Interviewer: The target is the DNA sulfur modification protein DndE, from Actinomycetes.

Target sequence: MNIALTGKADLARDEIHERFPFKEKQQIVRLGLSYALRLGLEPTRGDDFGRAGDGQNMNVGSFDPSGELLALVRAFHPTAEDPAEVAETLMSLGLVRLAEDLRNSEVTRIADLLYSDDED

Starting minibinder sequence: MIFRRLANLSRKELRRVRYFVKRVFDRFRRRFRPLLPNSDSGKDVDFEVAILILLRQILRAIDEALN

This is the structural model for those sequences.
């Protein structure tokens, strides 16, 4: 069972990786998924979403070996017929959004972005 | 707005989401504990801290929605 990024999300992940010292690219993808959940992004593929499969392809068992990330996605979206597809969409949306927010900020650590005063 | 999805959930659904988020948070916190405060691995600490911050913020939002 595989999940895949869009080309835009792949570029966003690489942009983040160039700026911040992550050990593995999949750490950045997991962070993107979590960021999408934090922001409450809708798991919809709009006109400019792109094509899943143009970016990195990941085995679900390797990406989420404990099943905990997919359980989170299912909890947030309990009516989803395919939580892996929802997670796939959210990963790409979250990565693109995270890269945008980091690009618009001069933080040296991602944690500083997350602690910013744009909380409601 | 950021947690608009949570506002549409019933109290039972919110407790279910909280349960899973708390489980994931506790497991990541235990997994990353040697890397948090006083760790020498600066690069990995930034990643692990960021994920824990996100999960804690989600838990706070759920708790506020339940209150």
């Amino acid at each position: 069972m595989n999940i895949a990024l869009t080309g835009k999300a792949d570029l966003a992940r690489d942009e983040i990786h160039e700026r911040f010292p992550f050990k593995e690219k999949q750490q950045i993808v997991r962070l993107g998924l979590s960021y999408a959940l934090r922001l409450g992004l809708e798991p919809t593929r709009g006109d400019d979403f792109g094509r899943a499969g143009d970016g990195q392809n990941m085995n679900v068992g390797s990406f989420d070996p404990s099943g905990e990330l997919l359980a989170l996605v299912r909890a947030f979206h309990p009516t989803a017929e395919d939580p892996a597809e929802v997670a796939e969409t959210l990963m790409s949306l979250g990565l693109v959004r995270l890269a945008e927010d980091l690009r618009n900020s001069e933080v040296t650590r991602i944690a500083d972005l997350l602690y910013s005063d744009d909380e409601d | 707005m950021i947690f608009r999805r949570l506002a549409n959930l019933s109290r039972k659904e919110l407790r279910r989401v909280r349960y899973f988020v708390k489980r994931v948070f506790d497991r990541f916190r235990r997994r990353f504990r040697p890397l948090l405060p006083n760790s020498d691995s600066g690069k990995d600490v930034d990643f692990e801290v960021a994920i824990l911050i996100l999960l804690r913020q989600i838990l706070r939002a759920i708790d506020e929605a339940l209150n």

Designer: Every structure and every effect on binding described here is computed by a prediction model, not measured in a laboratory.

Interviewer: Does the mutant with Q to V at binder position 57 lose affinity for the target?

Designer: Yes, it is predicted to lose affinity. Q57, in the binder's third helix, hydrogen bonds to the target's R38 and to the backbone of its L114. Valine's side chain can make neither bond, which may be why the mutant finds no convincing placement on the target.

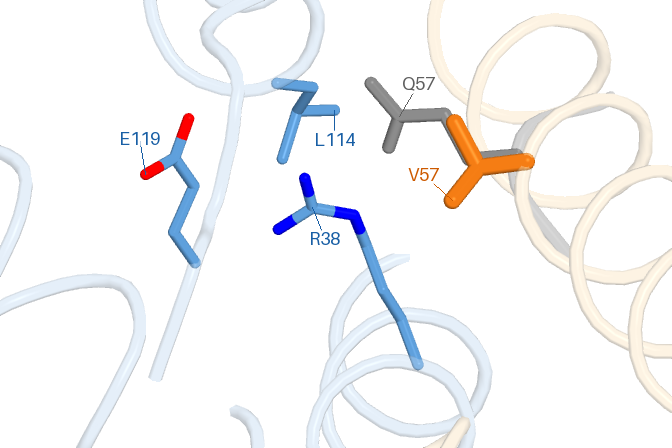
Q to V at position 57 near target R38, L114 and E119, with the old side chain gray, the new one orange and target residues blue. In every panel, a dashed line is a polar contact in that particular model; the description keeps to bonds found in a majority of the models.

Interviewer: V to E at position 17: good idea or bad idea for binding?

Designer: Bad idea; predicted binding drops. V17, in the second helix, rests against the target's A75 and F76. With glutamate, the model cannot settle on a complex, probably because a charge is costly to bury against that nonpolar patch.

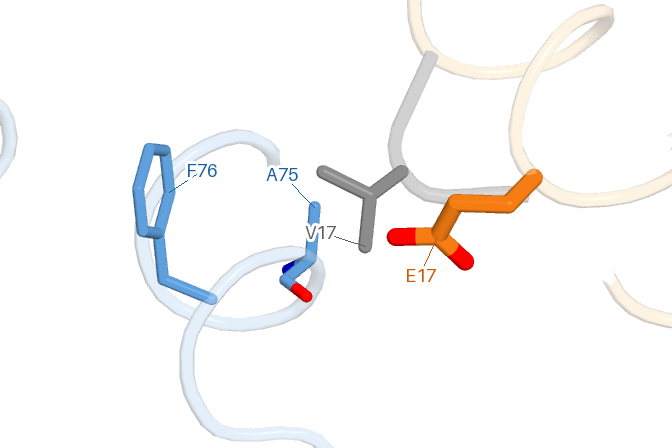
V to E at position 17, with target A75 and F76.

Interviewer: Does V to E at position 24, with D to F at position 46, enhance affinity over the parent sequence?

Designer: No, predicted affinity is diminished, and no reliable arrangement emerges. V24 in the second helix lies against target E68 and L72, while D46 in the third has no lasting contact. A glutamate might repel the target's E68, but either substitution could be responsible.

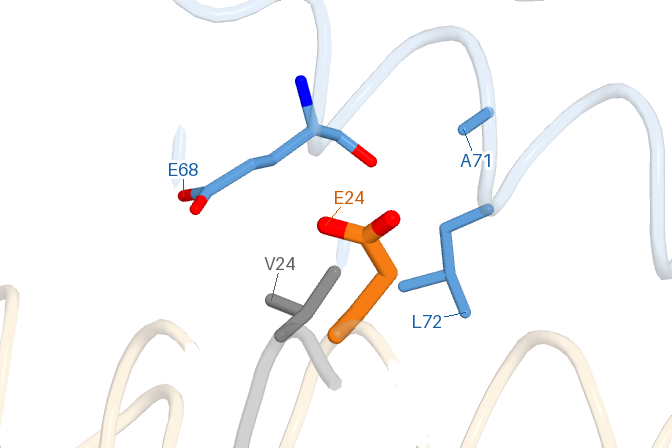
V to E at position 24, with target E68, A71 and L72.

Interviewer: Is affinity lost with F to Y at position 20 and E to Y at position 48?

Designer: No, the prediction is a large gain. Y20, in the second helix, keeps phenylalanine's contact with target A75. E48, in the third, only grazes target Q27, and Y48 has no consistent partner. Elsewhere, binder I2 replaces F3 against target R38 and forms a backbone hydrogen bond with target L39, while binder I51 meets target L31. The contacts don't reveal which tyrosine matters. Both enter the parent sequence.

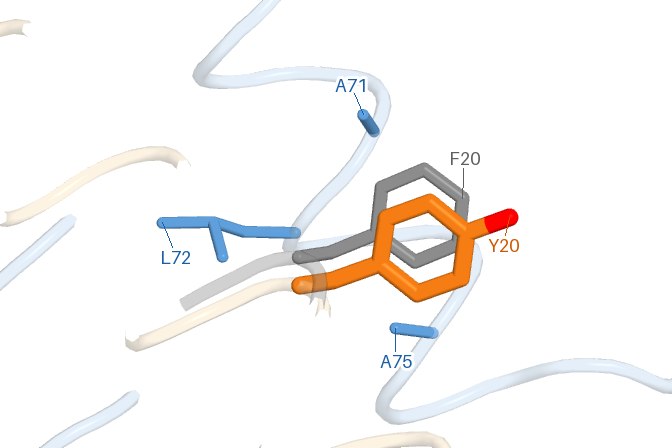
F to Y at position 20, with target A71, L72 and A75.

Interviewer: F to K at position 28 plus L to I at position 54: good or bad for binding?

Designer: Bad; modelled binding drops sharply. F28, in the second helix, brushes target E68 and L69, and lysine loses even that. I54, in the third helix, touches the same target residues as leucine: S34, Y35, R38 and L114. Isoleucine's branching may fit less well, or the lost ring may have supported the binder's fold, but the two effects can't be separated.

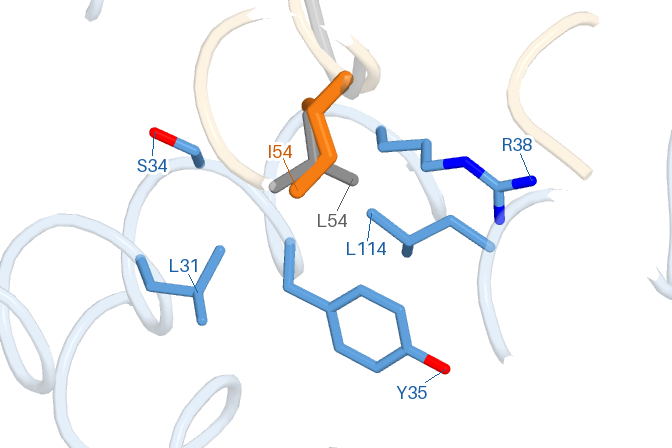
L to I at position 54, with target L31, S34, Y35, R38 and L114.

Interviewer: Does F to G at position 47 enhance affinity over the parent sequence?

Designer: No, computed affinity is greatly diminished. From the third helix, F47 covers target F22, Q27, R30 and L31, whereas glycine hardly reaches the first two. Binder I2 also leaves target R38, and binder R5 loses a salt bridge to target E42. Removing the ring probably leaves a gap, and glycine tends to destabilize helices.

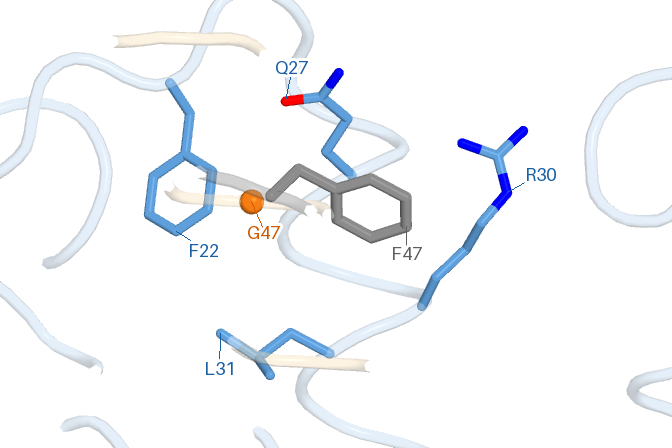
F to G at position 47, with target F22, Q27, R30 and L31.

Interviewer: Does the mutant with L to F at position 54 lose affinity?

Designer: Yes, the predicted loss is large. Leucine nestles among target S34, Y35, R38 and L114, but with phenylalanine the binder has no dependable docking position. The site seems to need a particular shape, and a rigid ring is probably too bulky.

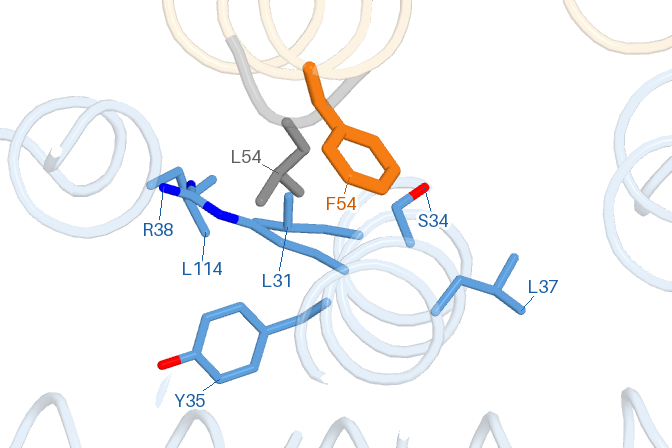
L to F at position 54, with target L31, S34, Y35, L37, R38 and L114.

Interviewer: A to V at position 50: good idea or bad idea?

Designer: Bad idea; binding is expected to drop. A50, in the third helix, touches target L31. Valine keeps that contact and adds target I110, but the salt bridge from binder R5 to target E42 disappears. The extra bulk may nudge the helix out of its seat.

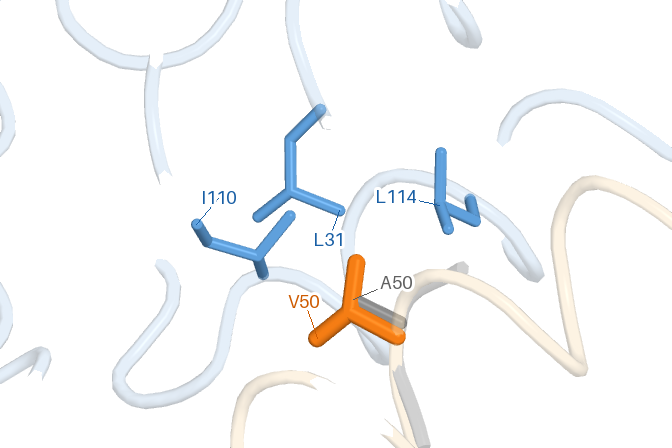
A to V at position 50, with target L31, I110 and L114.

Interviewer: Do I to Y at position 53 and L to W at position 54 together enhance affinity?

Designer: No, it is much diminished in the prediction, with no trustworthy complex. In the parent sequence, I53 lies against target A111, L114 and Y115, next to L54 in its pocket. Tryptophan plausibly crowds that pocket as phenylalanine seems to, and the tyrosine's own effect is unknown.

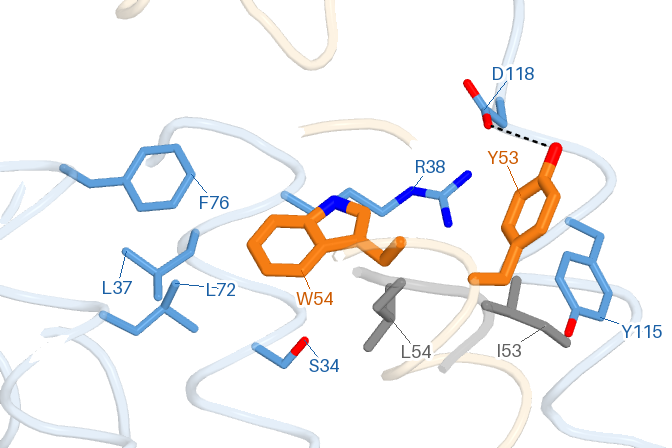
L to W at position 54 and I to Y at position 53, with target S34, L37, R38, L72, F76, Y115 and D118.

Interviewer: Does the mutant with I to A at position 58 lose affinity?

Designer: No, it is predicted to gain affinity. I58, in the third helix, touches target L37, R38 and F76, and alanine gives up those contacts. However, binder F3 now settles against target L37 and R38 and makes a backbone hydrogen bond with the latter. A few contacts go, including binder I2's bond to target L39. The smaller side chain apparently makes room for the binder's N-terminal segment. A58 joins the parent sequence.

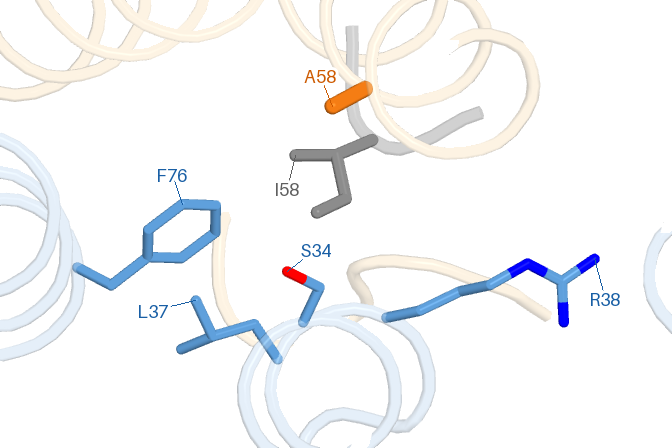
I to A at position 58, with target S34, L37, R38 and F76.

Interviewer: R to N at position 4: good or bad for binding?

Designer: Neither, really. Predicted binding holds steady. R4, in the first helix, hydrogen bonds to the backbone of target L39 and leans on target G40, while the shorter asparagine only skims both. Those loop contacts seem dispensable, and the parent sequence keeps arginine.

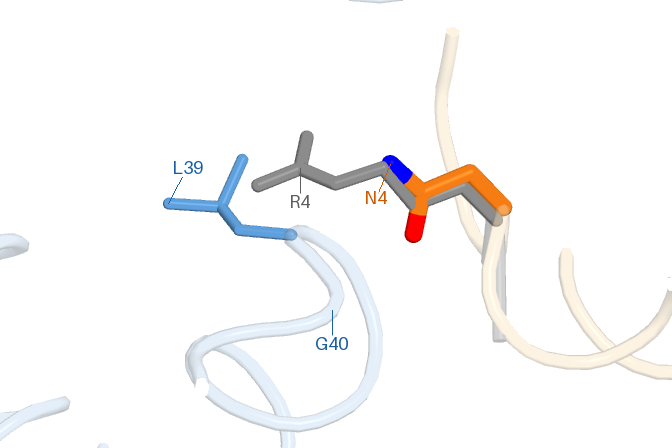
R to N at position 4, with target L39 and G40.

Interviewer: Does V to A at position 17 show enhanced affinity over the parent sequence?

Designer: Yes, modelled affinity is enhanced. Alanine keeps target A75 and lets go of F76. Along the second helix, binder Y20 shifts from target L72 to A75, binder V24 takes over from V21 against target L72, and binder R31 gains a hydrogen bond to target S66. A small, uncharged residue may let this helix sit better, which also fits the glutamate result. A17 is carried forward.

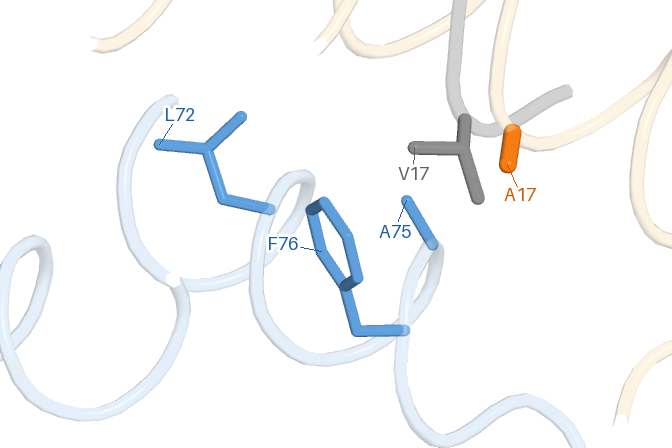
V to A at position 17, with target L72, A75 and F76.

Interviewer: Is affinity lost with K to R at position 43?

Designer: No, computed affinity is preserved. Both side chains reach from the third helix to P21 and F22 in a target loop. Each is long and positively charged, so they seem interchangeable here. The parent sequence retains lysine.

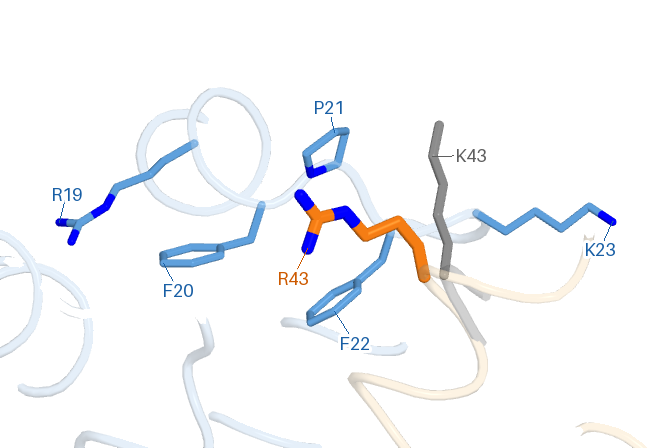
K to R at position 43, with target R19, F20, P21, F22 and K23.

Interviewer: E to Y at position 13, combined with K to R at position 43: good idea or bad idea?

Designer: Bad idea; predicted binding falls. R43 again matches lysine's contacts. Y13, in the second helix, adds target T79 to glutamate's contact with P78, but binder R4, R5 and Y20 lose contacts with target L39, G40 and A75, respectively. Since R43 alone is neutral, the tyrosine is the likelier cause, perhaps by displacing its neighbors.

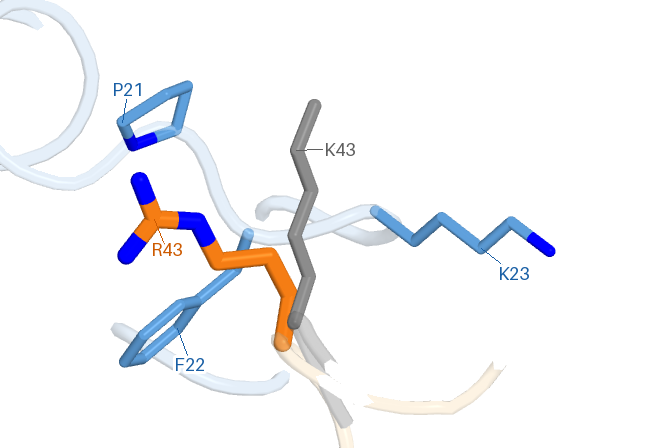
K to R at position 43, with target P21, F22 and K23.

Interviewer: Does V to F at position 24, with S to D at position 41, enhance affinity?

Designer: No, it is predicted to diminish. F24 adds target L69 to valine's partners, E68 and L72, while binder loop position 41 stays clear of the target either way. Binder R27 gains a salt bridge to target E68, but binder A17 and Y20 both leave target A75. The ring may lever the helix away, although the aspartate could contribute.

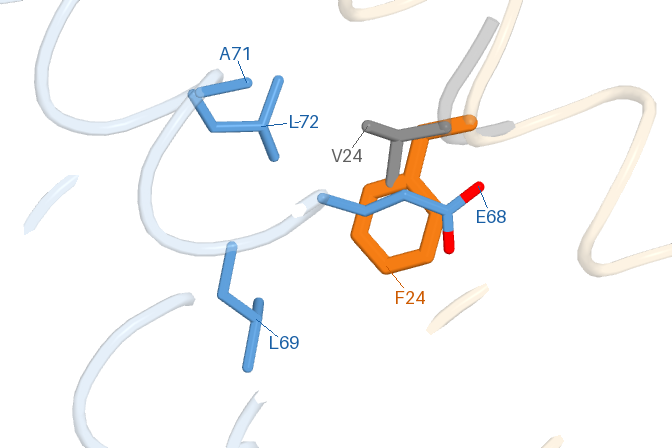
V to F at position 24, with target E68, L69, A71 and L72.

Interviewer: Does the mutant with F to G at position 47 and E to R at position 64 lose affinity?

Designer: Yes, heavily, according to the model. Glycine again gives up most of the ring's contact with target F22, Q27 and R30. Position 64, late in the third helix, engages the target with neither side chain. Binder Q57 also loses its bond to target L114, and binder D44 approaches the like-charged target E24. Given glycine's effect alone in an earlier parent sequence, it probably explains this loss.

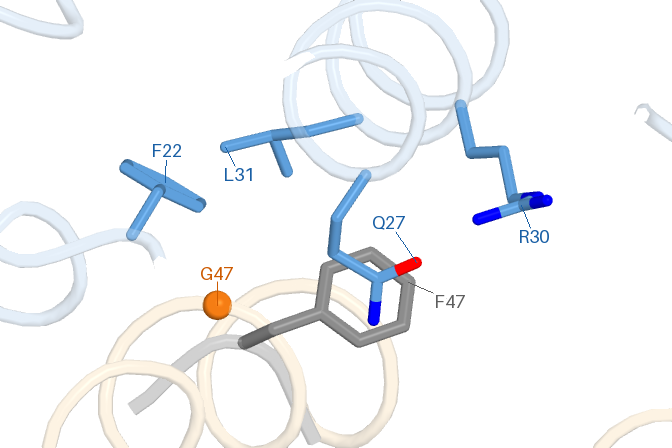
F to G at position 47, with target F22, Q27, R30 and L31.

Interviewer: D to T at position 44: good or bad for binding?

Designer: Neither; binding is expected to stay about level. D44, in the third helix, rests against target K23, which threonine scarcely reaches. Binder R27 meanwhile gains a salt bridge to target E68. The negative charge at 44 appears optional, and the parent sequence is unchanged.

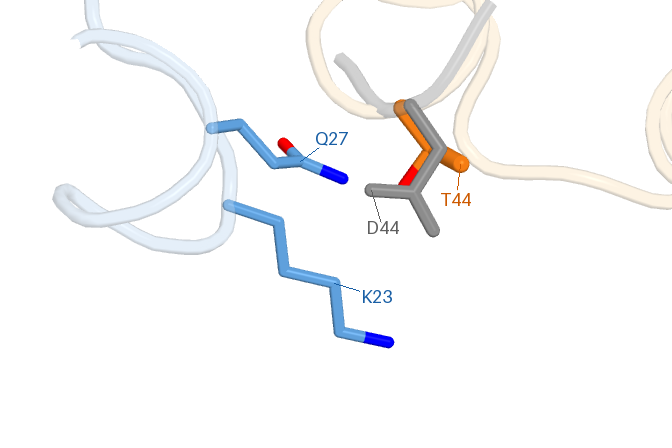
D to T at position 44, with target K23 and Q27.

Interviewer: Does A to L at position 50 enhance affinity over the parent sequence?

Designer: No, predicted affinity is diminished. Leucine keeps alanine's contacts with target L31 and A111 and adds F22 and I110. Yet binder Y20 loses target A75, and binder R31 loses its bond to target S66. As with valine, more bulk here seems to cost contacts farther away.

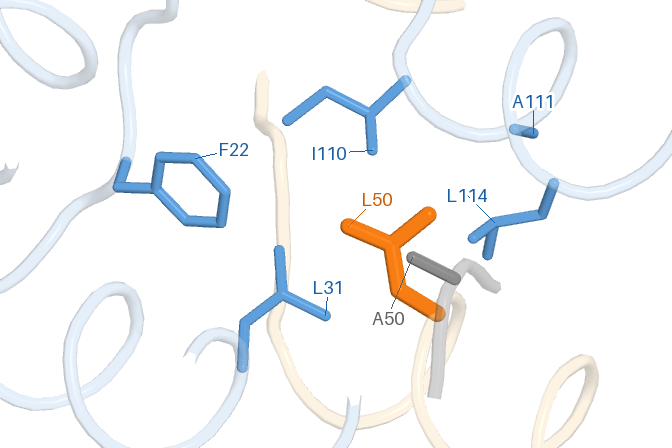
A to L at position 50, with target F22, L31, I110, A111 and L114.

Interviewer: Which design comes out best overall?

Designer: The one carrying V to A at position 17, F to Y at 20, E to Y at 48 and I to A at 58. It is predicted to bind far better than the start, with a confidently modelled interface.

Final sequence: MIFRRLANLSRKELRRARYYVKRVFDRFRRRFRPLLPNSDSGKDVDFYVAILILLRQALRAIDEALN

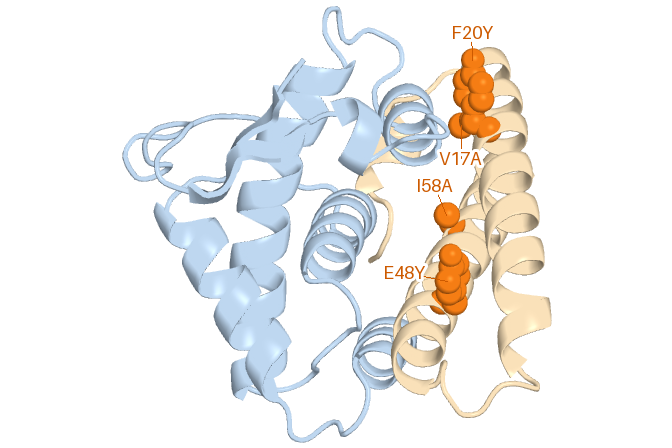
The final complex, with the target pale blue, the binder pale orange and the side chains that differ from the start as orange spheres.

Interviewer: What does this target want from a binder?

Designer: The predictions favor a third helix with a large hydrophobic side chain, F47, against target F22, Q27 and R30, a leucine at 54 against target S34 and R38, and a polar Q57 bonding to target R38 and L114. They favor alanine at binder positions 17, 50 and 58, the last apparently leaving room for binder F3 against target L37, R38 and F76. The tyrosines at 20 and 48 are supported only as a pair, and valine at 24 is favored over both replacements, though neither appears alone. Binder positions 4, 43 and 44 tolerate the polar substitutions considered.

The predictions argue against a negative charge at binder position 17, glycine at 47, valine at 57, and extra bulk at 50 or 54. On this surface, a side chain that touches more of the target often comes with lost contacts elsewhere and weaker predicted binding.